User: The target is a Chloroflexota molybdopterin synthase sulfur carrier subunit: MCYTRRMKIYIRYFASLREITGRGEETLDVPEETSIATARTELIARYPGLQPIMQRCISAVNRHYVDAETLLQDGDELVFIPPMGGGVLREDRG

The starting nanobody is: DVQLVESGGGLVQPGGSLRLSCAASGFTSSIEAMGWFRQAPGKEREFIGAIIVIIDRAYYEVSEKGRFTISRDNSKNTLYLQMNSLRPEDTAVYYCAADLNVNNLRELAYWGQGTLVTVSS

Folding the sequences together gives this model.
């Protein structure tokens, strides 16, 4: 017997993404071993307006930058951070 | 209800240091970004830098040469600007700003009244 367990991911819509989705946050019910890239694809399917900006977003899980291949864990808070400077800004890794 | 209050301004000698504080209160939802701007006499207001709160990362205008450091105390909802190696051209009114729905770090929605920093012999 083979089946995929599901988990809950908390999406927080940051900055302009809130305008596109019309909400500040939501819960996503996804299979275990869902990657950030897969979650991104599902969100774009729900909100097609995300597609142009999502490719330029940085992903953060639980306040840490992550790459798109990272697997999500139950209860993770996922945020996409769009470009927000109107130009190049310098990050201080102090 | 919404309030940003800067403090720590004053007169300082060239080469000195000063730390500005900005206390945020009265916000009904989470602050997405906080930042510092300044306006020198006869000049346009300029962006210094800002923190994206959820990731606790500071971003600075490219022209900022590393003399200023922005930090935040999450437990007190307080933003700081540490200014070192001050020069007379740093004389300005320094403004704290914040936004609940930021789209551009250089354009924040809520502003404090400002605190004057004077760098002079």

Where does it sit?

Advisor: Numbering each chain sequentially, it covers the target's hydrophobic Phe14, Val79, Ile81 and Met84, nearby Arg12, Arg18, Arg63 and Tyr65, and the tail through Asp92. All structures and binding changes here are computed predictions, not observations.

User: What does changing the binder's glutamate 32 to isoleucine and isoleucine 52 to aspartate do?

Advisor: Both original residues touch target Phe14; Glu32 also pairs with Arg18, and Ile52 meets Met84. Predicted binding is reduced, with no reliable pose. Losing a salt bridge and placing charge against hydrophobic surface may both hurt.

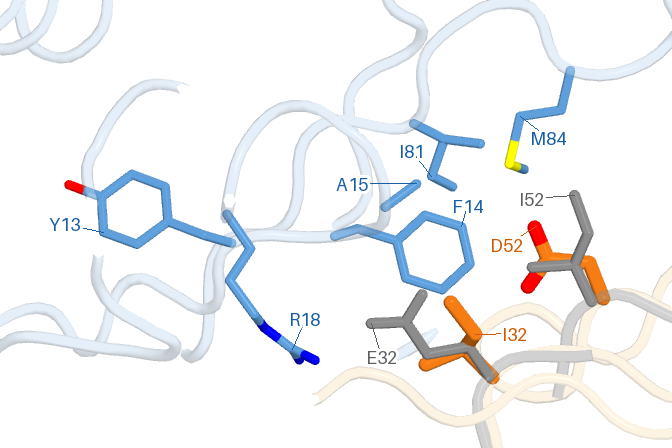
Glutamate 32 to isoleucine and isoleucine 52 to aspartate, overlaid on the reference pose near target Phe14 and Arg18 (old gray, new orange, target blue). The close-ups each come from a single predicted structure, whose polar contacts are dashed; the description keeps to bonds found in a majority of the models.

User: Leucine 108 to phenylalanine and alanine 109 to aspartate?

Advisor: Neither CDR3 residue touches the target steadily. The variant ranks worse and has no dependable placement, which the contacts don't explain.

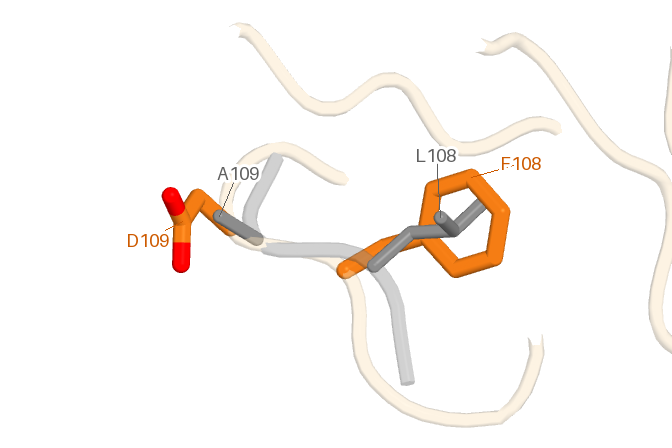
Leucine 108 to phenylalanine and alanine 109 to aspartate, overlaid on the reference pose.

User: Isoleucine 54 to valine and asparagine 104 to aspartate?

Advisor: Ile54 rests against target Arg12, Phe14 and Val79; Asn104 grazes Met84 through Gly86. Predicted binding is essentially unchanged. Valine keeps Phe14 and Val79, perhaps enough, although binder Leu105 loses its backbone hydrogen bond to target Met84.

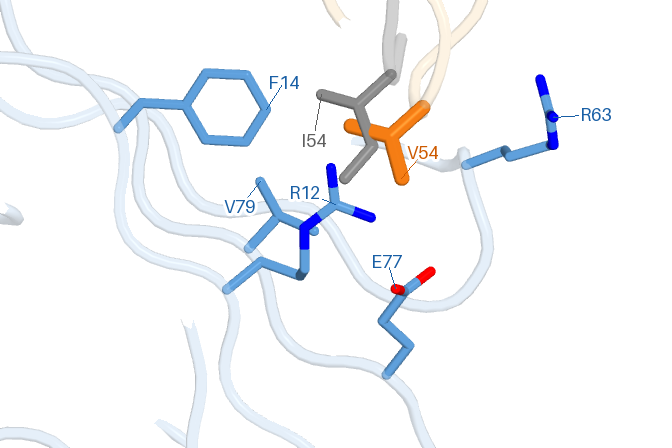
Isoleucine 54 to valine, near target Phe14 and Val79.

User: Aspartate 56 to threonine?

Advisor: Asp56 only brushes target Arg63. This step ranks about level. Threonine skims target Gly94, suggesting that neither side chain contributes much here.

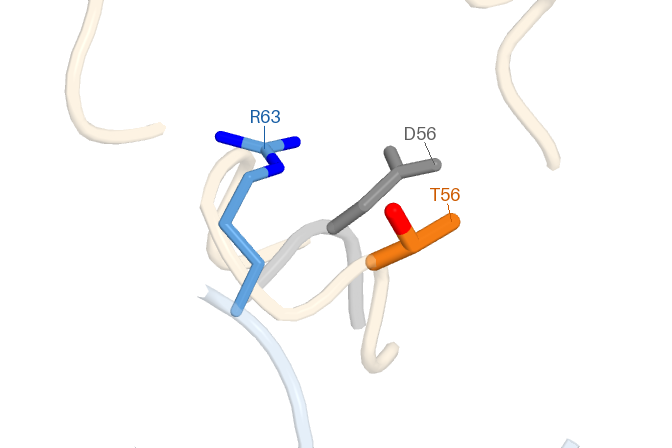
Aspartate 56 to threonine, beside target Arg63.

User: Glutamate 32 to glycine and valine 53 to glutamine?

Advisor: Glu32 engages target Phe14 and Arg18, while Val53 hardly reaches Arg63. Predicted binding is weaker and the pose uncertain, possibly because glycine offers neither packing nor charge.

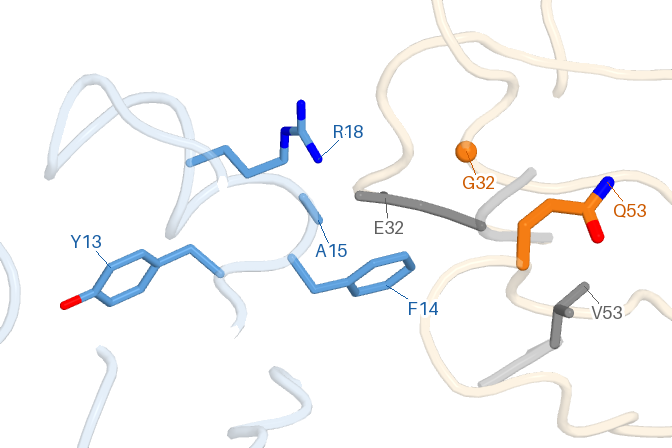
Glutamate 32 to glycine and valine 53 to glutamine, with target Phe14 and Arg18.

User: Glutamate 32 to isoleucine and asparagine 101 to tryptophan?

Advisor: Glu32 pairs with target Arg18, which Asn101 grazes. This is a poorer predicted binder, without a reliable pose. Removing the acid is again a suspect, though no step isolates it.

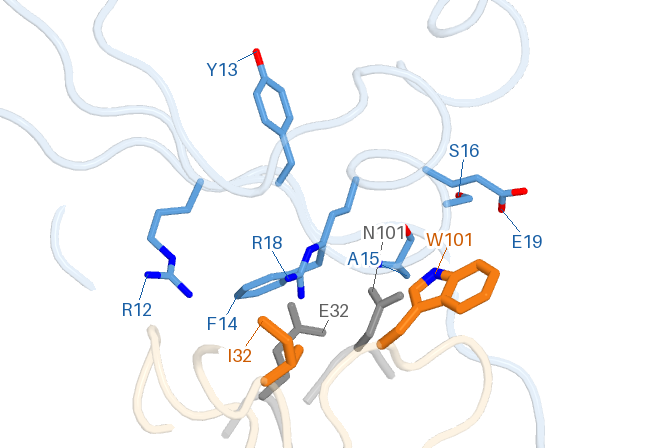
Glutamate 32 to isoleucine and asparagine 101 to tryptophan, near target Phe14 and Arg18.

User: Leucine 100 to methionine and asparagine 104 to methionine?

Advisor: Leu100 lightly touches target Arg18, and Asn104 the Met84 loop. Predicted binding holds about steady, so the start remains the reference. Met100 has no stable contact, while Met104 lies against target Phe14, Ala15, Pro82 and Met84. The pose shifts, and losses elsewhere may cancel that packing.

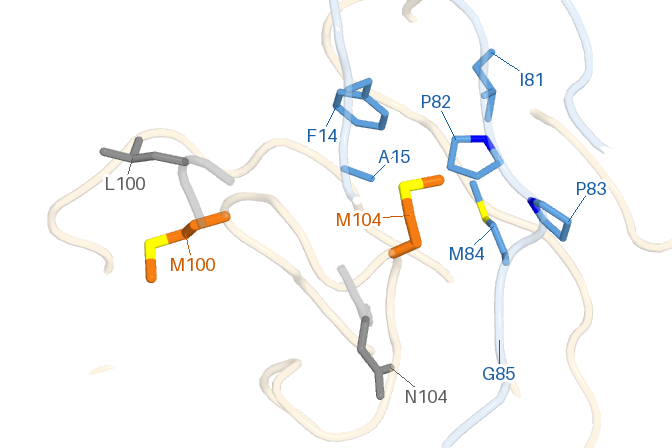
Leucine 100 and asparagine 104 to methionine, with target Phe14 and Met84.

User: Isoleucine 52 to leucine and valine 53 to glutamate?

Advisor: In CDR2, Ile52 contacts target Phe14 and Met84, and Val53 brushes Arg63. Predicted binding is greatly improved, making this the reference. Leu52 keeps Phe14, while Glu53 forms salt bridges with target Arg12 and Arg63, plus a backbone hydrogen bond to the latter. Charge pairing plausibly helps, but the two substitutions' effects aren't separated here.

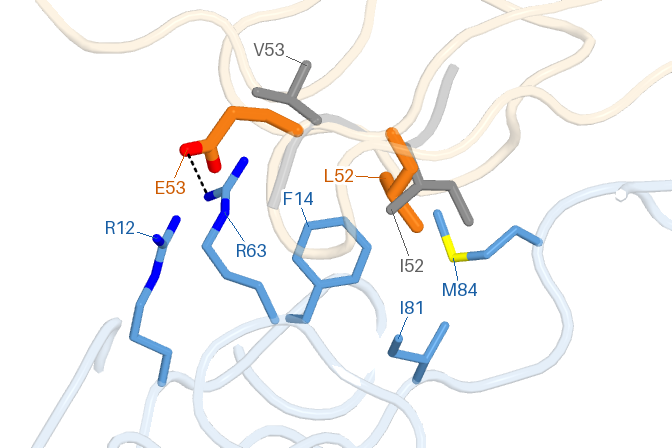
Isoleucine 52 to leucine and valine 53 to glutamate, near target Arg12, Phe14 and Arg63.

User: Alanine 58 to leucine and asparagine 101 to serine?

Advisor: Ala58 skims target Arg90 and Asp92; Asn101 now hydrogen-bonds to Arg18. The pair ranks far worse and cannot be placed reliably. Leucine might crowd the tail, or serine fall short of Arg18.

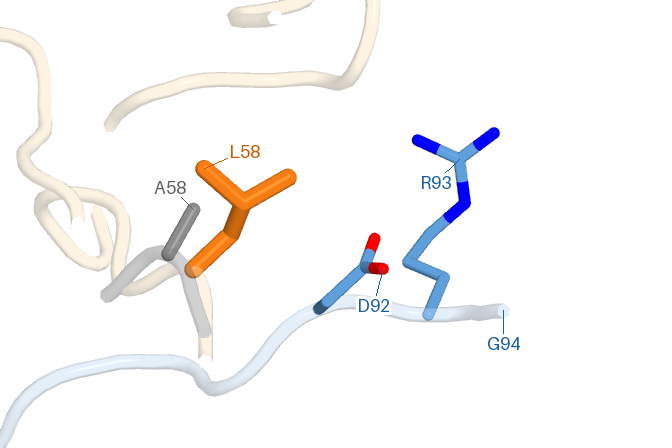
Alanine 58 to leucine, beside target Asp92.

User: Glutamate 32 to aspartate?

Advisor: This CDR1 acid lies against target Phe14 and pairs with Arg18. Shortening it is predicted to improve binding, giving a new reference. Aspartate keeps both interactions, and binder Ala58 regains a backbone hydrogen bond with target Asp92. The shorter acid may seat the nanobody better.

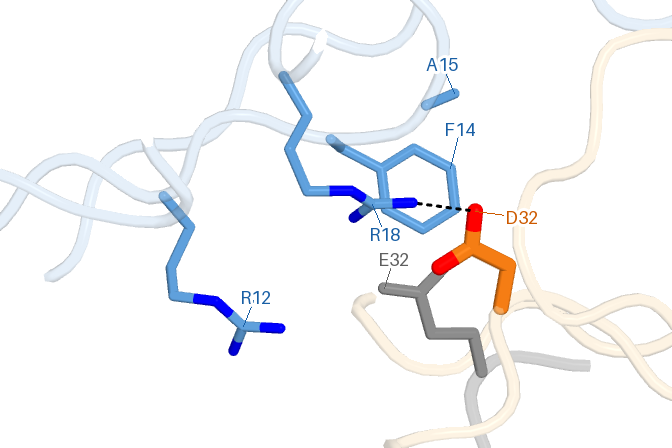
Glutamate 32 to aspartate, beside target Phe14 and Arg18.

User: Arginine 57 to asparagine and tyrosine 59 to leucine?

Advisor: Arg57 touches target Tyr65 and forms a salt bridge with Glu91. Tyr59 touches both and Leu89, hydrogen-bonding to Tyr65. Predicted binding is about the same, and the reference stays. Asn57 meets target Asp92, while Leu59 retains Tyr65 and Leu89, so those polar bonds appear dispensable.

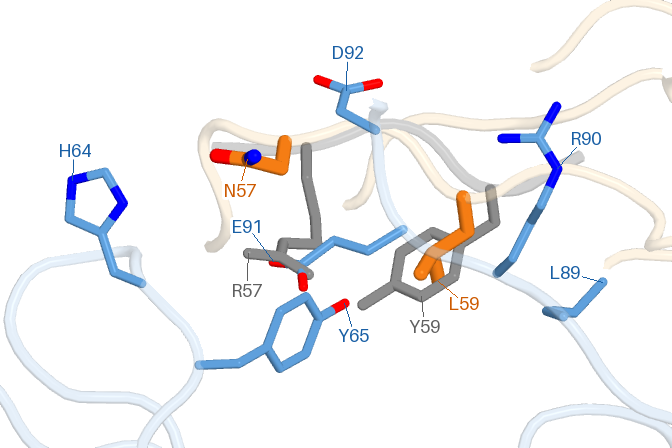
Arginine 57 to asparagine and tyrosine 59 to leucine, near target Tyr65, Leu89 and Glu91.

User: Isoleucine 55 to glutamine and asparagine 101 to valine?

Advisor: Ile55 nestles against target His64, Tyr65 and Ile81; Asn101 bonds to Arg18. Predicted binding is much weaker, with no trustworthy pose. Glutamine makes a hydrophobic contact polar and valine's side chain cannot hydrogen-bond, so either could be responsible.

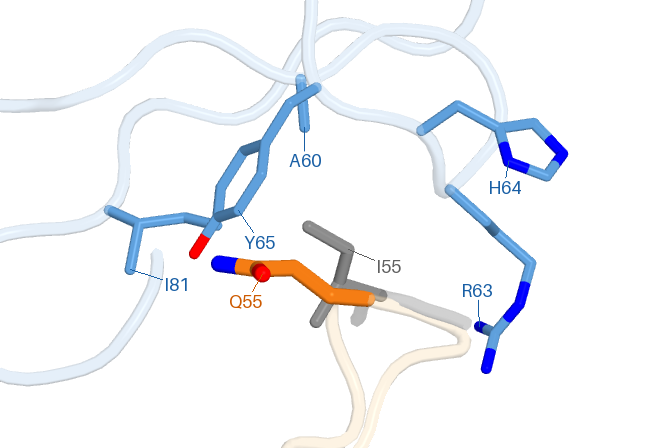
Isoleucine 55 to glutamine, overlaid on the reference pose near target Tyr65 and Ile81.

User: Isoleucine 54 to methionine?

Advisor: Ile54 sits on target Phe14, Val79 and Ile81. This substitution is predicted to impair binding severely. Methionine keeps the first two and reaches Arg12 and Glu77, but loses Ile81. The patch probably prefers a compact, branched side chain.

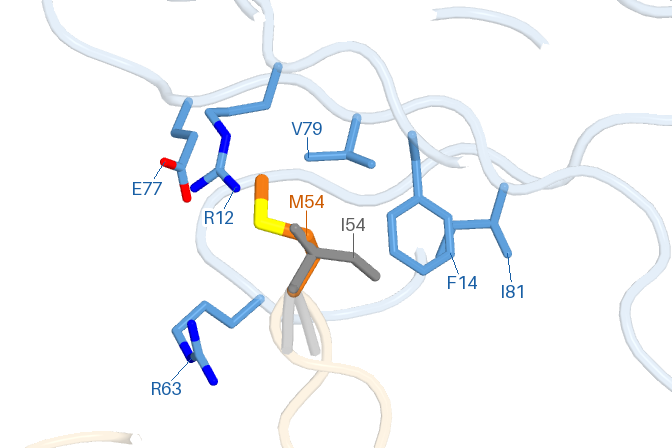
Isoleucine 54 to methionine, among target Phe14, Glu77, Val79 and Ile81.

User: Isoleucine 55 to arginine and tyrosine 59 to isoleucine?

Advisor: Ile55 contacts target His64, Tyr65 and Ile81, and Tyr59 contacts Tyr65, Leu89 and Glu91. The result is a far poorer predicted binder with an unresolved pose. Since leucine is tolerated at 59, charge at 55 seems the likelier cause, though isoleucine could also fit badly.

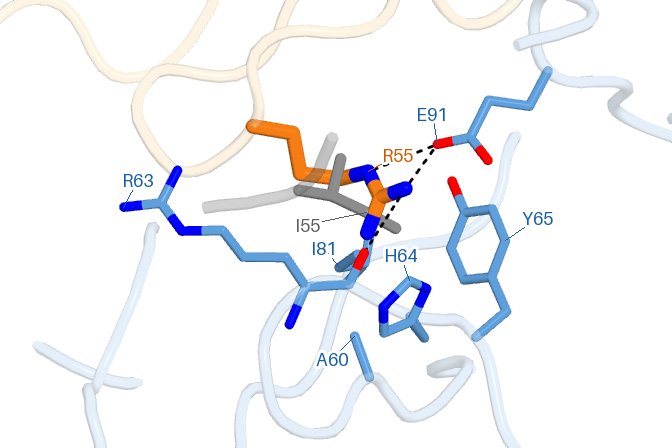
Isoleucine 55 to arginine, near target His64, Tyr65 and Ile81.

User: Glutamate 53 to valine?

Advisor: Glu53 pairs with target Arg12 and makes a backbone hydrogen bond to Arg63. Reverting it ranks far worse. Valine finds no steady partner, and neighboring CDR2 contacts rearrange. This isolates glutamate's importance, probably as a counterweight to the arginines' charge.

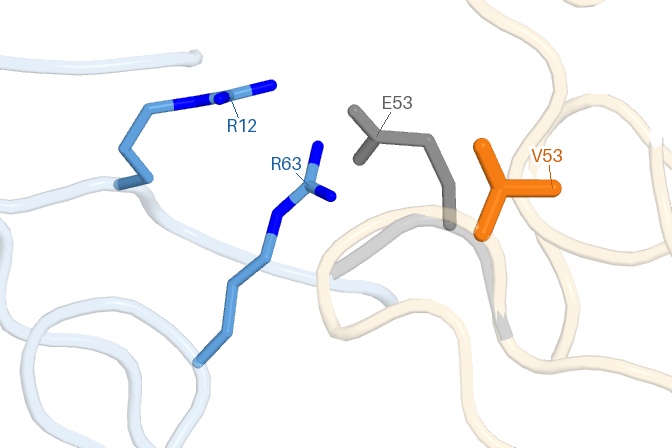
Glutamate 53 to valine, near target Arg12 and Arg63.

User: Isoleucine 54 to valine and asparagine 104 to aspartate, on the current reference?

Advisor: Ile54 touches target Phe14, Val79 and Ile81; Asn104 grazes Met84 and Gly85. Predicted binding is stronger, and this becomes the reference. Valine preserves those hydrophobic contacts, while Asp104 settles against target Gly85. Either may help. The same pair is neutral in the starting design, so the intervening substitutions probably alter its fit.

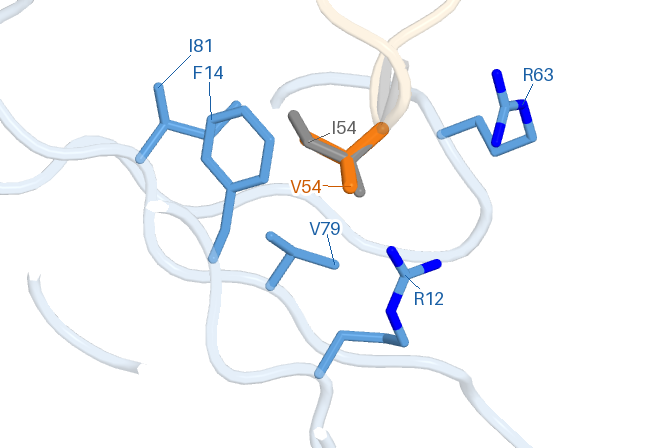
Isoleucine 54 to valine, among target Phe14, Val79 and Ile81.

User: Aspartate 32 to methionine and asparagine 103 to threonine?

Advisor: Asp32 engages target Phe14 and Arg18; Asn103 brushes Pro83 through Gly85. Predicted binding is sharply reduced, leaving no reliable pose. Methionine's inability to form the salt bridge is a likely cause, though threonine may contribute.

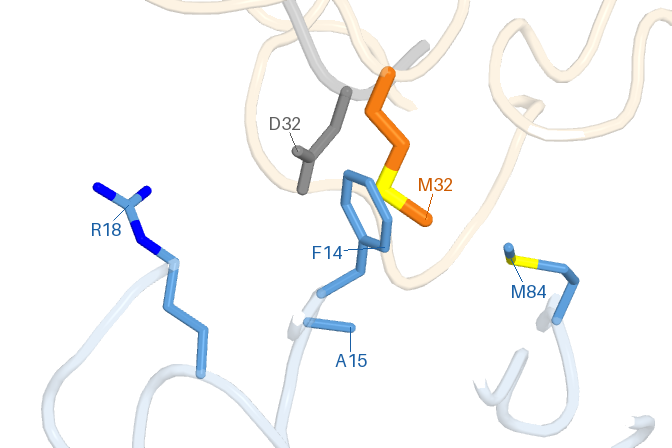
Aspartate 32 to methionine, beside target Phe14 and Arg18.

User: Which design ranks best overall?

Advisor: The one carrying Asp32, Leu52, Glu53, Val54 and Asp104, a far better predicted binder than the start, with a confidently modelled interface: DVQLVESGGGLVQPGGSLRLSCAASGFTSSIDAMGWFRQAPGKEREFIGAILEVIDRAYYEVSEKGRFTISRDNSKNTLYLQMNSLRPEDTAVYYCAADLNVNDLRELAYWGQGTLVTVSS

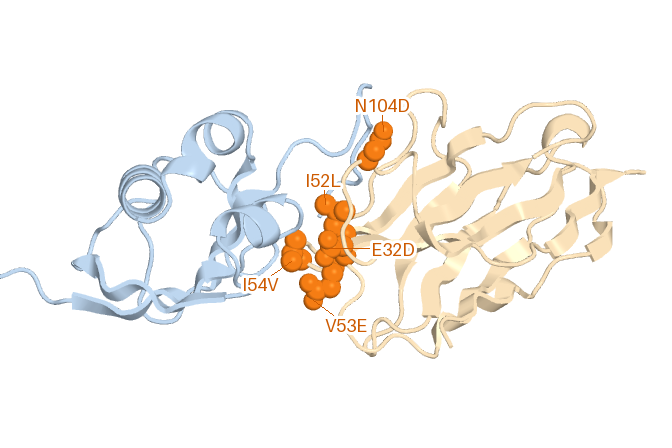
The final complex, target pale blue and binder pale orange, with substituted side chains as orange spheres.

User: What does this target want from a binder?

Advisor: The predictions favor acids around a hydrophobic center. Binder Asp32 pairs with target Arg18, and binder Glu53 with target Arg12. The binder's branched Leu52, Val54, Ile55 and Val102 cover the target's Phe14, Val79, Ile81 and Met84. Binder residues 58 to 60 hold the tail through backbone hydrogen bonds and packing, while binder Asn101 hydrogen-bonds to target Arg18.

They disfavor losing the acid at binder position 53 or putting methionine at 54. Judging only from paired substitutions, they also disfavor uncharged residues at 32, polar or charged ones at 55, and replacing Asn101.